The binder covered a mostly helical face of the HTH-type transcriptional regulator RipA, where many arginines surround small alanine, serine and threonine side chains. All the effects described here come from computing structures and scoring their interfaces, with nothing measured.

Target sequence: MPTDPRARAIAEQLIAHPADQRELTAWADHVHAGVRTLSRLFRAETGLSFATWRTQVRIRAAIPMLAGGTPVNAAARAVGYRKPSAFIAAFRRVTGHTPGTYLTTPR

Starting minibinder, 81 residues: MSEKEEIEELVEEIEKKMKKAKNPFEAILILEKILDKVPPSASDRVANILENLLEFVHELDPEEFSKEKVIKKLEKQVKKN

Predicted structure:
């Protein structure tokens, strides 16, 4: 969680609404900050670019949906992916597993 | 350094390094490294191009990935601003 109030406001919004499609420029306008400033804040405080941080938030939001029985395609759409194949690839990048394998892999 | 020169250097670096990317994961790593090296004095446009390109790559189907798609997106971003 970022500590700067502007970056924190964006992070809280994305955690609550992972499907939000706003680009960083729209977020910058929303919190009255420069794009470079927000990009640097996300990297400094989270270690990740804004784009990569958003991907992790989306994948982490999808995990309880999948565990609860939500189909992969529905979970993908719910967290902001238009293509299930892109969601599956992102899920594997973040977790090390495909959605199907993740649900059957011992923790 | 002028914004125009910053963008030209960014384009050249992305084109050079993207030749080696075989999949979206490698492209993300390349773009993350480039973004990490952007100085605090760089224009908002440099950061915006890189973040938009990263968003694009994060949403690519791996089977549809090509370095040419990344370069095409980069060209669109440069024209946009």
């Amino acid at each position: 969680m970022p500590t700067d109030p502007r970056a924190r406001a964006i992070a809280e919004q994305l955690i609550a609404h992972p499907a939000d499609q706003r680009e960083l420029t729209a977020w910058a306008d929303h919190v009255h900050a420069g794009v470079r400033t927000l990009s640097r804040l996300f990297r400094a405080e989270t270690g990740l670019s804004f784009a990569t941080w958003r991907t992790q938030v989306r994948i982490r939001a999808a995990i309880p949906m999948l565990a609860g029985g939500t189909p992969v395609n529905a979970a993908a759409r719910a967290v902001g992916y238009r293509k299930p194949s892109a969601f599956i690839a992102a899920f594997r990048r973040v977790t090390g597993h495909t959605p199907g394998t993740y649900l059957t892999t011992p923790r | 350094m002028s914004e125009k020169e910053e963008i030209e250097e960014l384009v050249e670096e992305i084109e050079k390094k993207m030749k080696k990317a075989k999949n979206p994961f490698e492209a993300i790593l390349i773009l993350e490294k480039i973004l990490d090296k952007v100085p605090p004095s760089a224009s908002d446009r440099v950061a915006n191009i890189l973040e938009n390109l990263l968003e694009f790559v994060h949403e690519l189907d791996p089977e549809e990935f090509s370095k040419e798609k990344v370069i095409k997106k980069l060209e669109k971003q440069v024209k946009k601003n």

The binder's second and third helices and nearby loops made most of the contacts. Below, RipA residues are marked as the target's, and all others belong to the binder.

Trial 1 made the change Pro39Ile at the end of helix 2, and predicted affinity rose. Proline had made no lasting contact, whereas isoleucine lay against target Ser39 and Arg40, and its backbone hydrogen-bonded to target Arg36. This new foothold probably outweighed the packing lost at Leu35. The variant became the current lead.

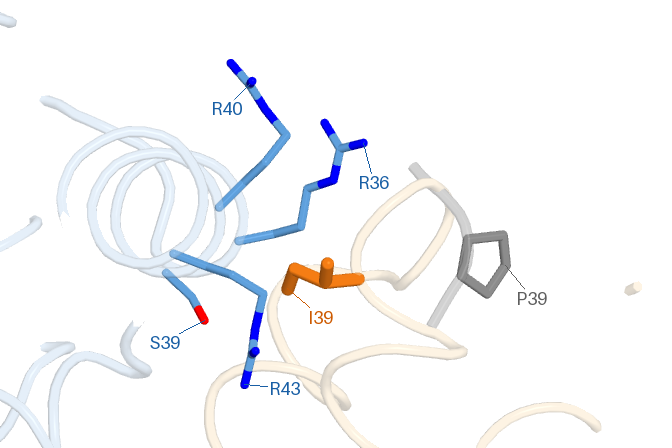
Pro39Ile near target Arg36, Ser39, Arg40 and Arg43, with the old binder overlaid on the new pose, the old side chain gray, the new one orange and target residues blue. Only one of the repeated predictions is pictured each time, with dashes for its possible hydrogen bonds; some don't hold up in repeat predictions, and the text doesn't count them.

Trial 2 combined Ile39Arg with the loop changes Ser43Gly and Asp61Met, and was predicted to bind far worse. Arg39 gave up isoleucine's contacts and put positive charge near target arginines, a plausible penalty. Position 43 still only grazed the target, while Met61 traded a hydrogen bond to target Ser85 for packing against target Ile88 and Ala89.

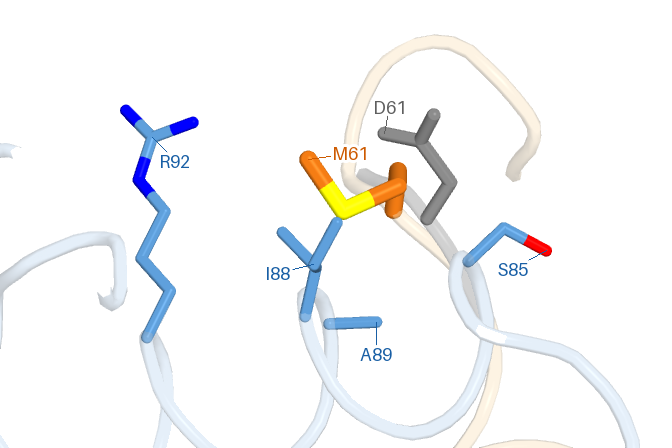
Asp61Met near target Ser85, Ile88, Ala89 and Arg92, with the old binder overlaid on the new pose.

Trial 3 introduced Leu54Ile, His58Gln and Glu59Asn in helix 3, plus Pro62Phe just beyond it, and predicted affinity was about the same. Gln58 preserved histidine's hydrogen bonds to target Thr52, Thr55 and Arg93. Asn59 lost the salt bridges to target Arg54 and Arg58, possibly offset by new contacts from Ile54 and helix 2.

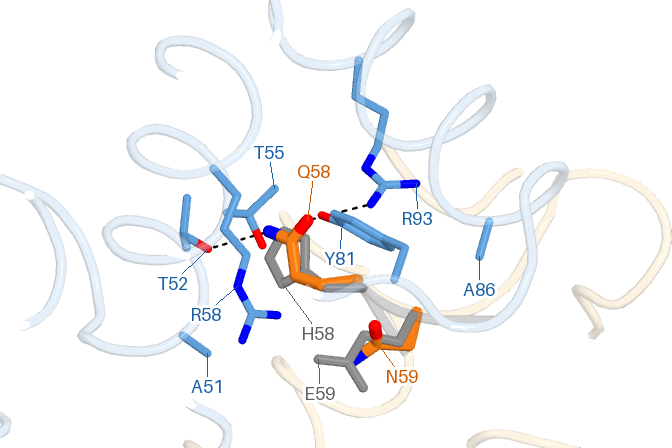
His58Gln and Glu59Asn near target Thr52, Thr55, Arg58 and Arg93.

Trial 4 tested Leu54Val alone, and predicted affinity fell. Valine rested against target Ala51, which leucine had only brushed, but Glu55 and His58 both lost their packing on that alanine. The smaller side chain may have altered how the helix sat.

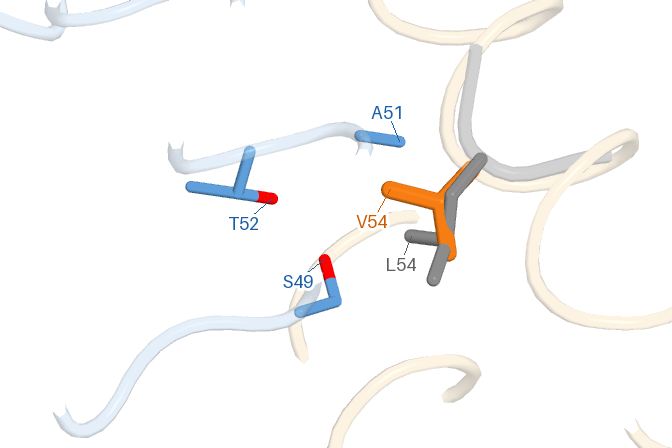
Leu54Val near target Ser49, Ala51 and Thr52.

Trial 5, with Asp44Asn, Glu55Met and His58Phe in helix 3, was expected to be a weaker binder. Asn44 retained the hydrogen bonds to the target backbone. Met55 packed more widely but lacked the salt bridge to target Arg54, and Phe58 kept histidine's packing without its hydrogen bonds. Nonpolar contact seemed a poor replacement for these polar links.

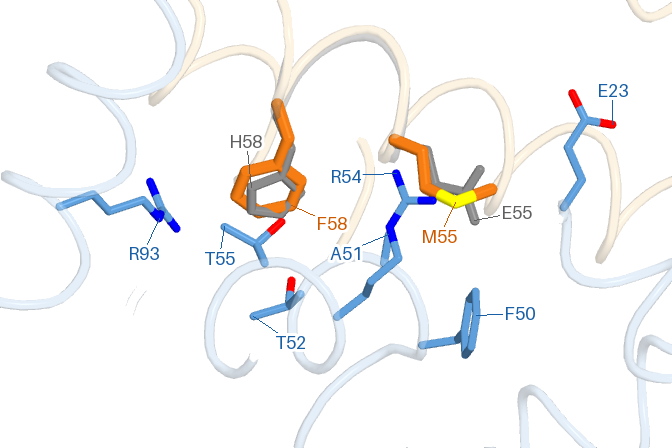
His58Phe and Glu55Met near target Ala51, Thr52, Arg54, Thr55 and Arg93.

Trial 6 brought together Ser43Asp, Glu55Val, His58Ile and Glu64Asp, and predicted affinity decreased sharply. Asp43 remained peripheral, and Asp64 kept the loop's salt bridge to target Lys83. The likelier cause lay with Val55 and Ile58, which still touched target Ala51 but shed the salt bridge and hydrogen bonds of their predecessors.

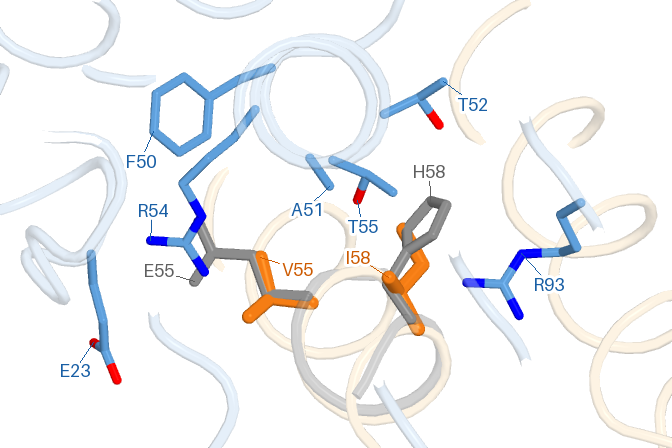
His58Ile and Glu55Val near target Ala51, Thr52, Arg54, Thr55 and Arg93.

Trial 7 paired Ile28Trp and Ile39Ser in helix 2 with Asn48Gln and Asn52His in helix 3, and was predicted to bind much worse. Trp28 shifted from target Arg93 to target Thr52, and His52 gained a hydrogen bond to target Glu23. However, the binder's Ser39 lost isoleucine's packing, and Gln48 and Asp44 let go of target Val35, suggesting that this end of the interface had loosened.

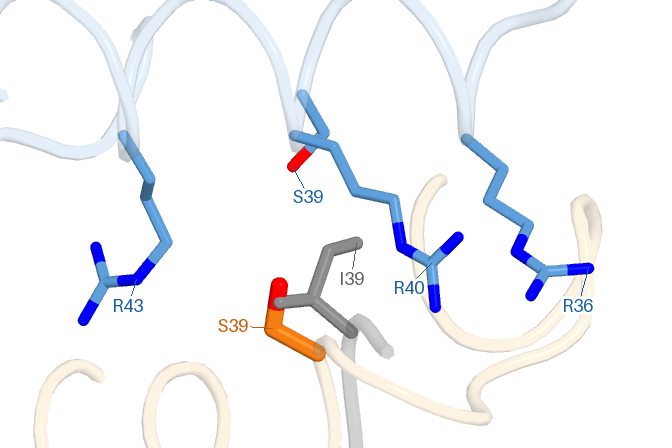
Ile39Ser near target Arg36, Ser39, Arg40 and Arg43.

Trial 8 made Glu64Tyr in the loop after helix 3, and predicted affinity fell steeply. The salt bridge to target Lys83 disappeared, and the uncharged tyrosine found no stable partner. Farther away, Glu32 lost its links to target Arg43 and Ser49, so an acid at 64 may have helped position the whole binder.

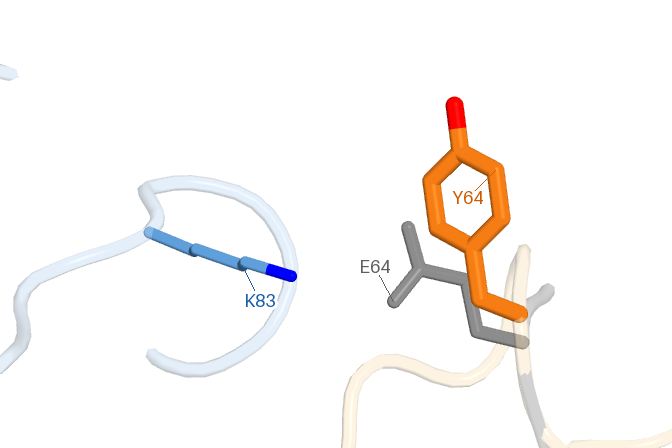
Glu64Tyr beside target Lys83.

Trial 9 combined Asn48Ala, Glu55Gln, Glu59Asp and Asp61Ser, and was predicted to bind better. Gln55 exchanged a salt bridge for hydrogen bonds to the backbone of target Gln21 and Arg22. Its neutral amide can donate such bonds and may have sat more comfortably beside target Glu23.

Asp59 still paired with target Arg54 and Arg58, Ala48 kept contact with target Val35, and Ser61 settled against target Ser85 and Ala86. No single change could be credited, and all four were carried into the current lead.

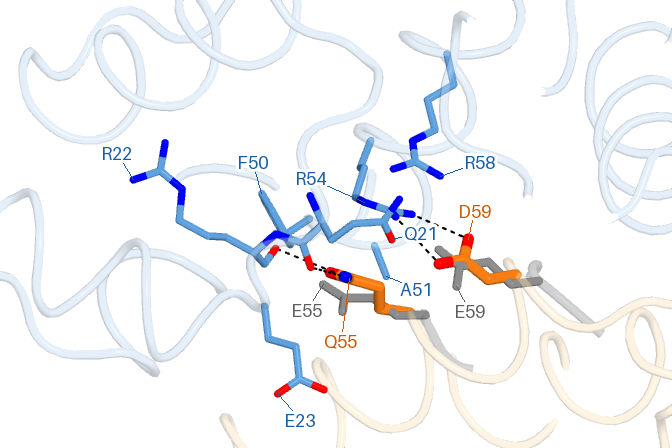
Glu55Gln and Glu59Asp near target Gln21, Arg22, Glu23, Arg54 and Arg58.

Trial 10 tested the loop change Glu63Leu, and predicted affinity decreased. Leucine touched target Ser85 but could not hydrogen-bond to it as glutamate had. Glu32 also lost its hydrogen bonds to target Ser49 and Thr52, and new salt bridges elsewhere apparently did not compensate.

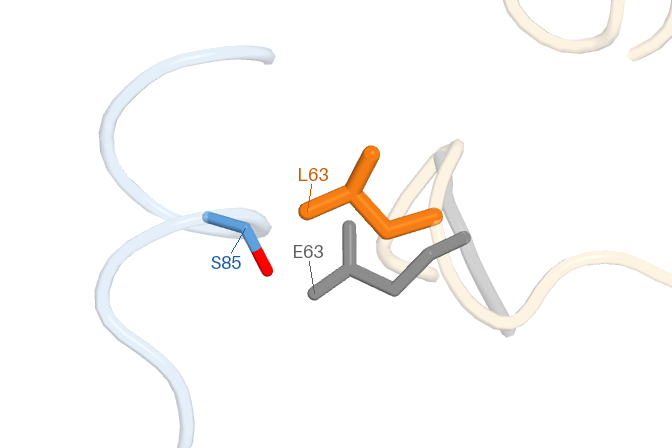
Glu63Leu beside target Ser85.

Trial 11 placed Ala42Arg, Ser61Tyr and Glu64Trp in the loops, and was expected to be a far weaker binder. The variant could not be placed reliably on the target, so there were no new contacts to explain the result. Added bulk, positive charge near target Arg36 and removal of the acid facing target Lys83 were all possible causes.

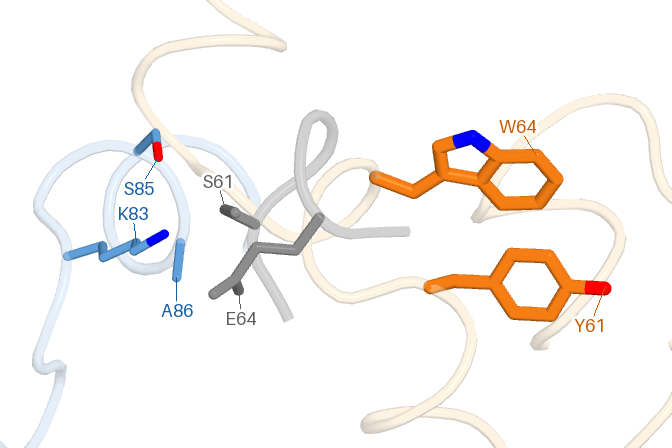
Ser61Tyr and Glu64Trp near target Lys83, Ser85 and Ala86, with the variant overlaid on the earlier design's pose.

Trial 12 isolated Leu54Ile, and predicted affinity was essentially unchanged. Like valine, isoleucine reached target Ala51, but here its neighbours kept their packing, perhaps because it matches leucine in size. The current lead retained leucine.

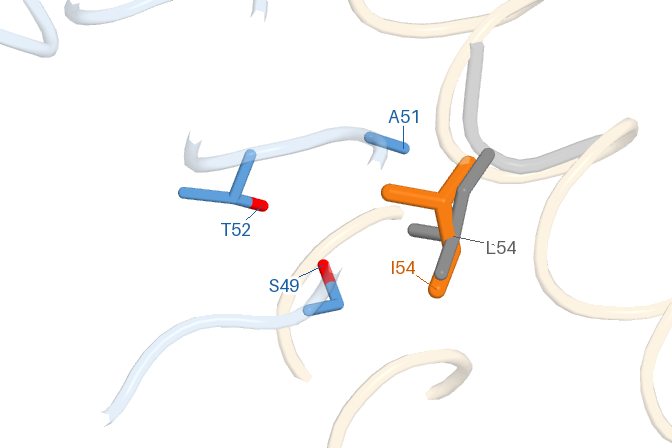
Leu54Ile near target Ser49, Ala51 and Thr52.

Trial 13 made Ala47Ile in helix 3, and predicted affinity held roughly steady. Both side chains lay against target Val35 and Arg36, so the extra bulk found no new partner. The change was not kept.

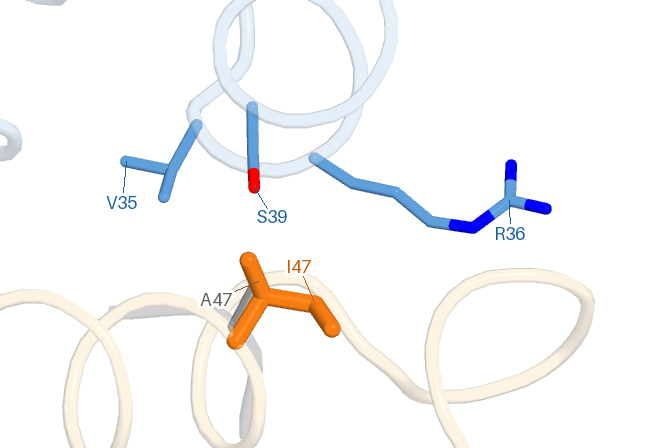
Ala47Ile near target Val35, Arg36 and Ser39.

Trial 14 joined His58Gln to the reversions Gln55Glu and Ser61Asp, and was predicted to bind worse. Glu55 regained its salt bridge to target Arg54 but left the backbone of target Gln21 and Arg22. Asp61 hydrogen-bonded to target Ser85 while Glu63 stopped doing so. Since Gln58 again kept histidine's hydrogen bonds, the reversions seemed the likelier cause, though neither was tested alone.

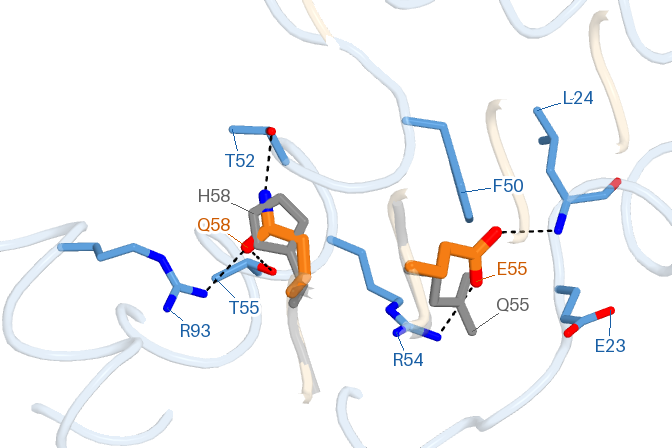
Gln55Glu and His58Gln near target Glu23, Leu24, Thr52, Arg54, Thr55 and Arg93.

Trial 15 introduced Ala42Asp in the loop before helix 3, and was predicted to bind about as well as the current lead. Aspartate replaced a backbone hydrogen bond to target Arg36 with a salt bridge, while neighbouring backbone bonds rearranged. The gains and losses appeared to cancel, and alanine stayed.

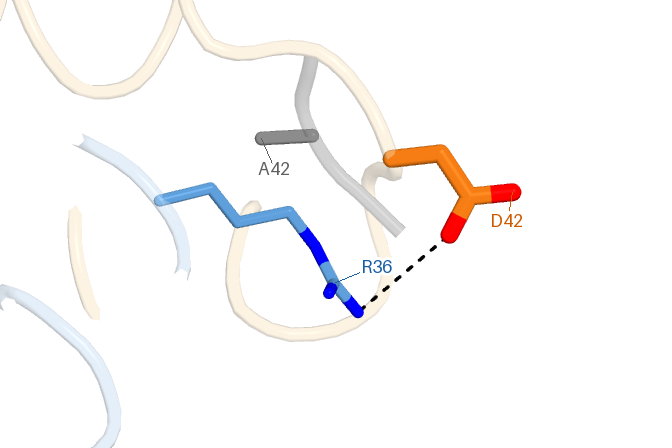
Ala42Asp beside target Arg36.

Trial 16 combined Ile7Val, Pro40Asp and Glu64Asp, and predicted affinity increased. Position 7, in helix 1, had no regular target contact before or after, and Asp64 maintained the salt bridge to target Lys83. In the loop after helix 2, Asp40 kept the backbone bond to target Arg36 and added a salt bridge to target Arg40, a plausible but unisolated source of the gain. All three changes entered the current lead.

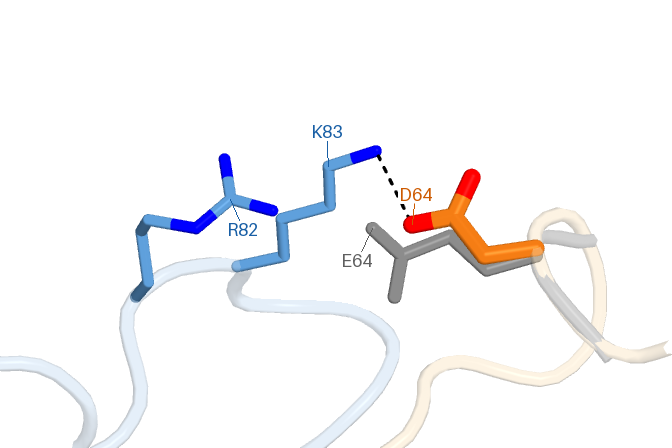
Glu64Asp near target Arg82 and Lys83.

Trial 17 tested Glu32Asn in helix 2, and predicted affinity stayed about level. Asparagine kept the hydrogen bond to target Ser49 but lost the one to target Thr52 and the salt bridge to target Arg43. Asp36 gained packing on that arginine, though the contacts did not fully explain the tolerance. The change was not adopted.

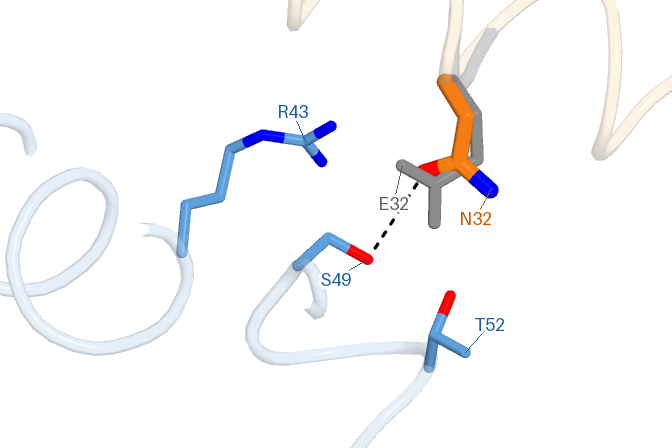
Glu32Asn near target Arg43, Ser49 and Thr52.

The best design overall came from trial 16 and carried Ile7Val, Pro39Ile, Pro40Asp, Asn48Ala, Glu55Gln, Glu59Asp, Asp61Ser and Glu64Asp. It was predicted to bind far better than the start, with a confidently modelled interface.

Final sequence: MSEKEEVEELVEEIEKKMKKAKNPFEAILILEKILDKVIDSASDRVAAILENLLQFVHDLSPEDFSKEKVIKKLEKQVKKN

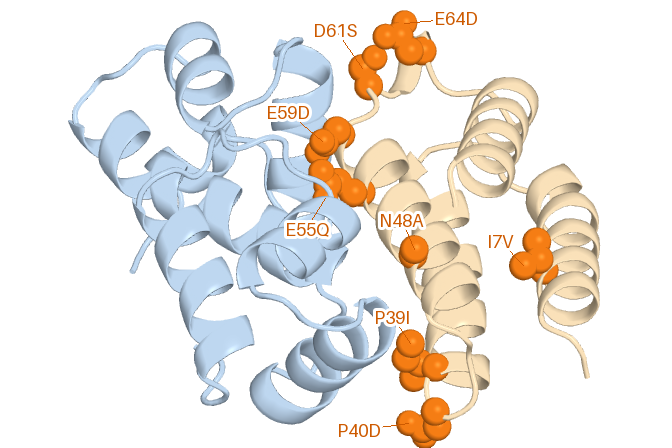
The final complex, with the target pale blue, the binder pale orange and side chains that differ from the start as orange spheres.

The predictions favored a binder that met this basic surface with well-placed acids: Asp36 at target Arg43, Asp40 at target Arg40, Asp59 at target Arg54 and Arg58, and either acid at 64 for target Lys83. Not every salt bridge mattered, as positions 32 and 42 showed. In the centre they favored hydrogen-bonding side chains, with Gln55 reaching the target backbone and His58 meeting target Thr52, Thr55 and Arg93. Glu51 was also closely engaged, although never varied. Isoleucine suited the packing site at 39, leucine or isoleucine served at 54, and alanine sufficed at 47. Near target Ser85, the favored loop had a small serine at 61 and glutamate at 63.

Single changes argued against valine at 54, leucine at 63 and tyrosine at 64. With less certainty, since the changes came in groups, the predictions also disfavored nonpolar residues at 55 and 58, bulky ones at 61, and arginines at 39 or 42 facing the target's own.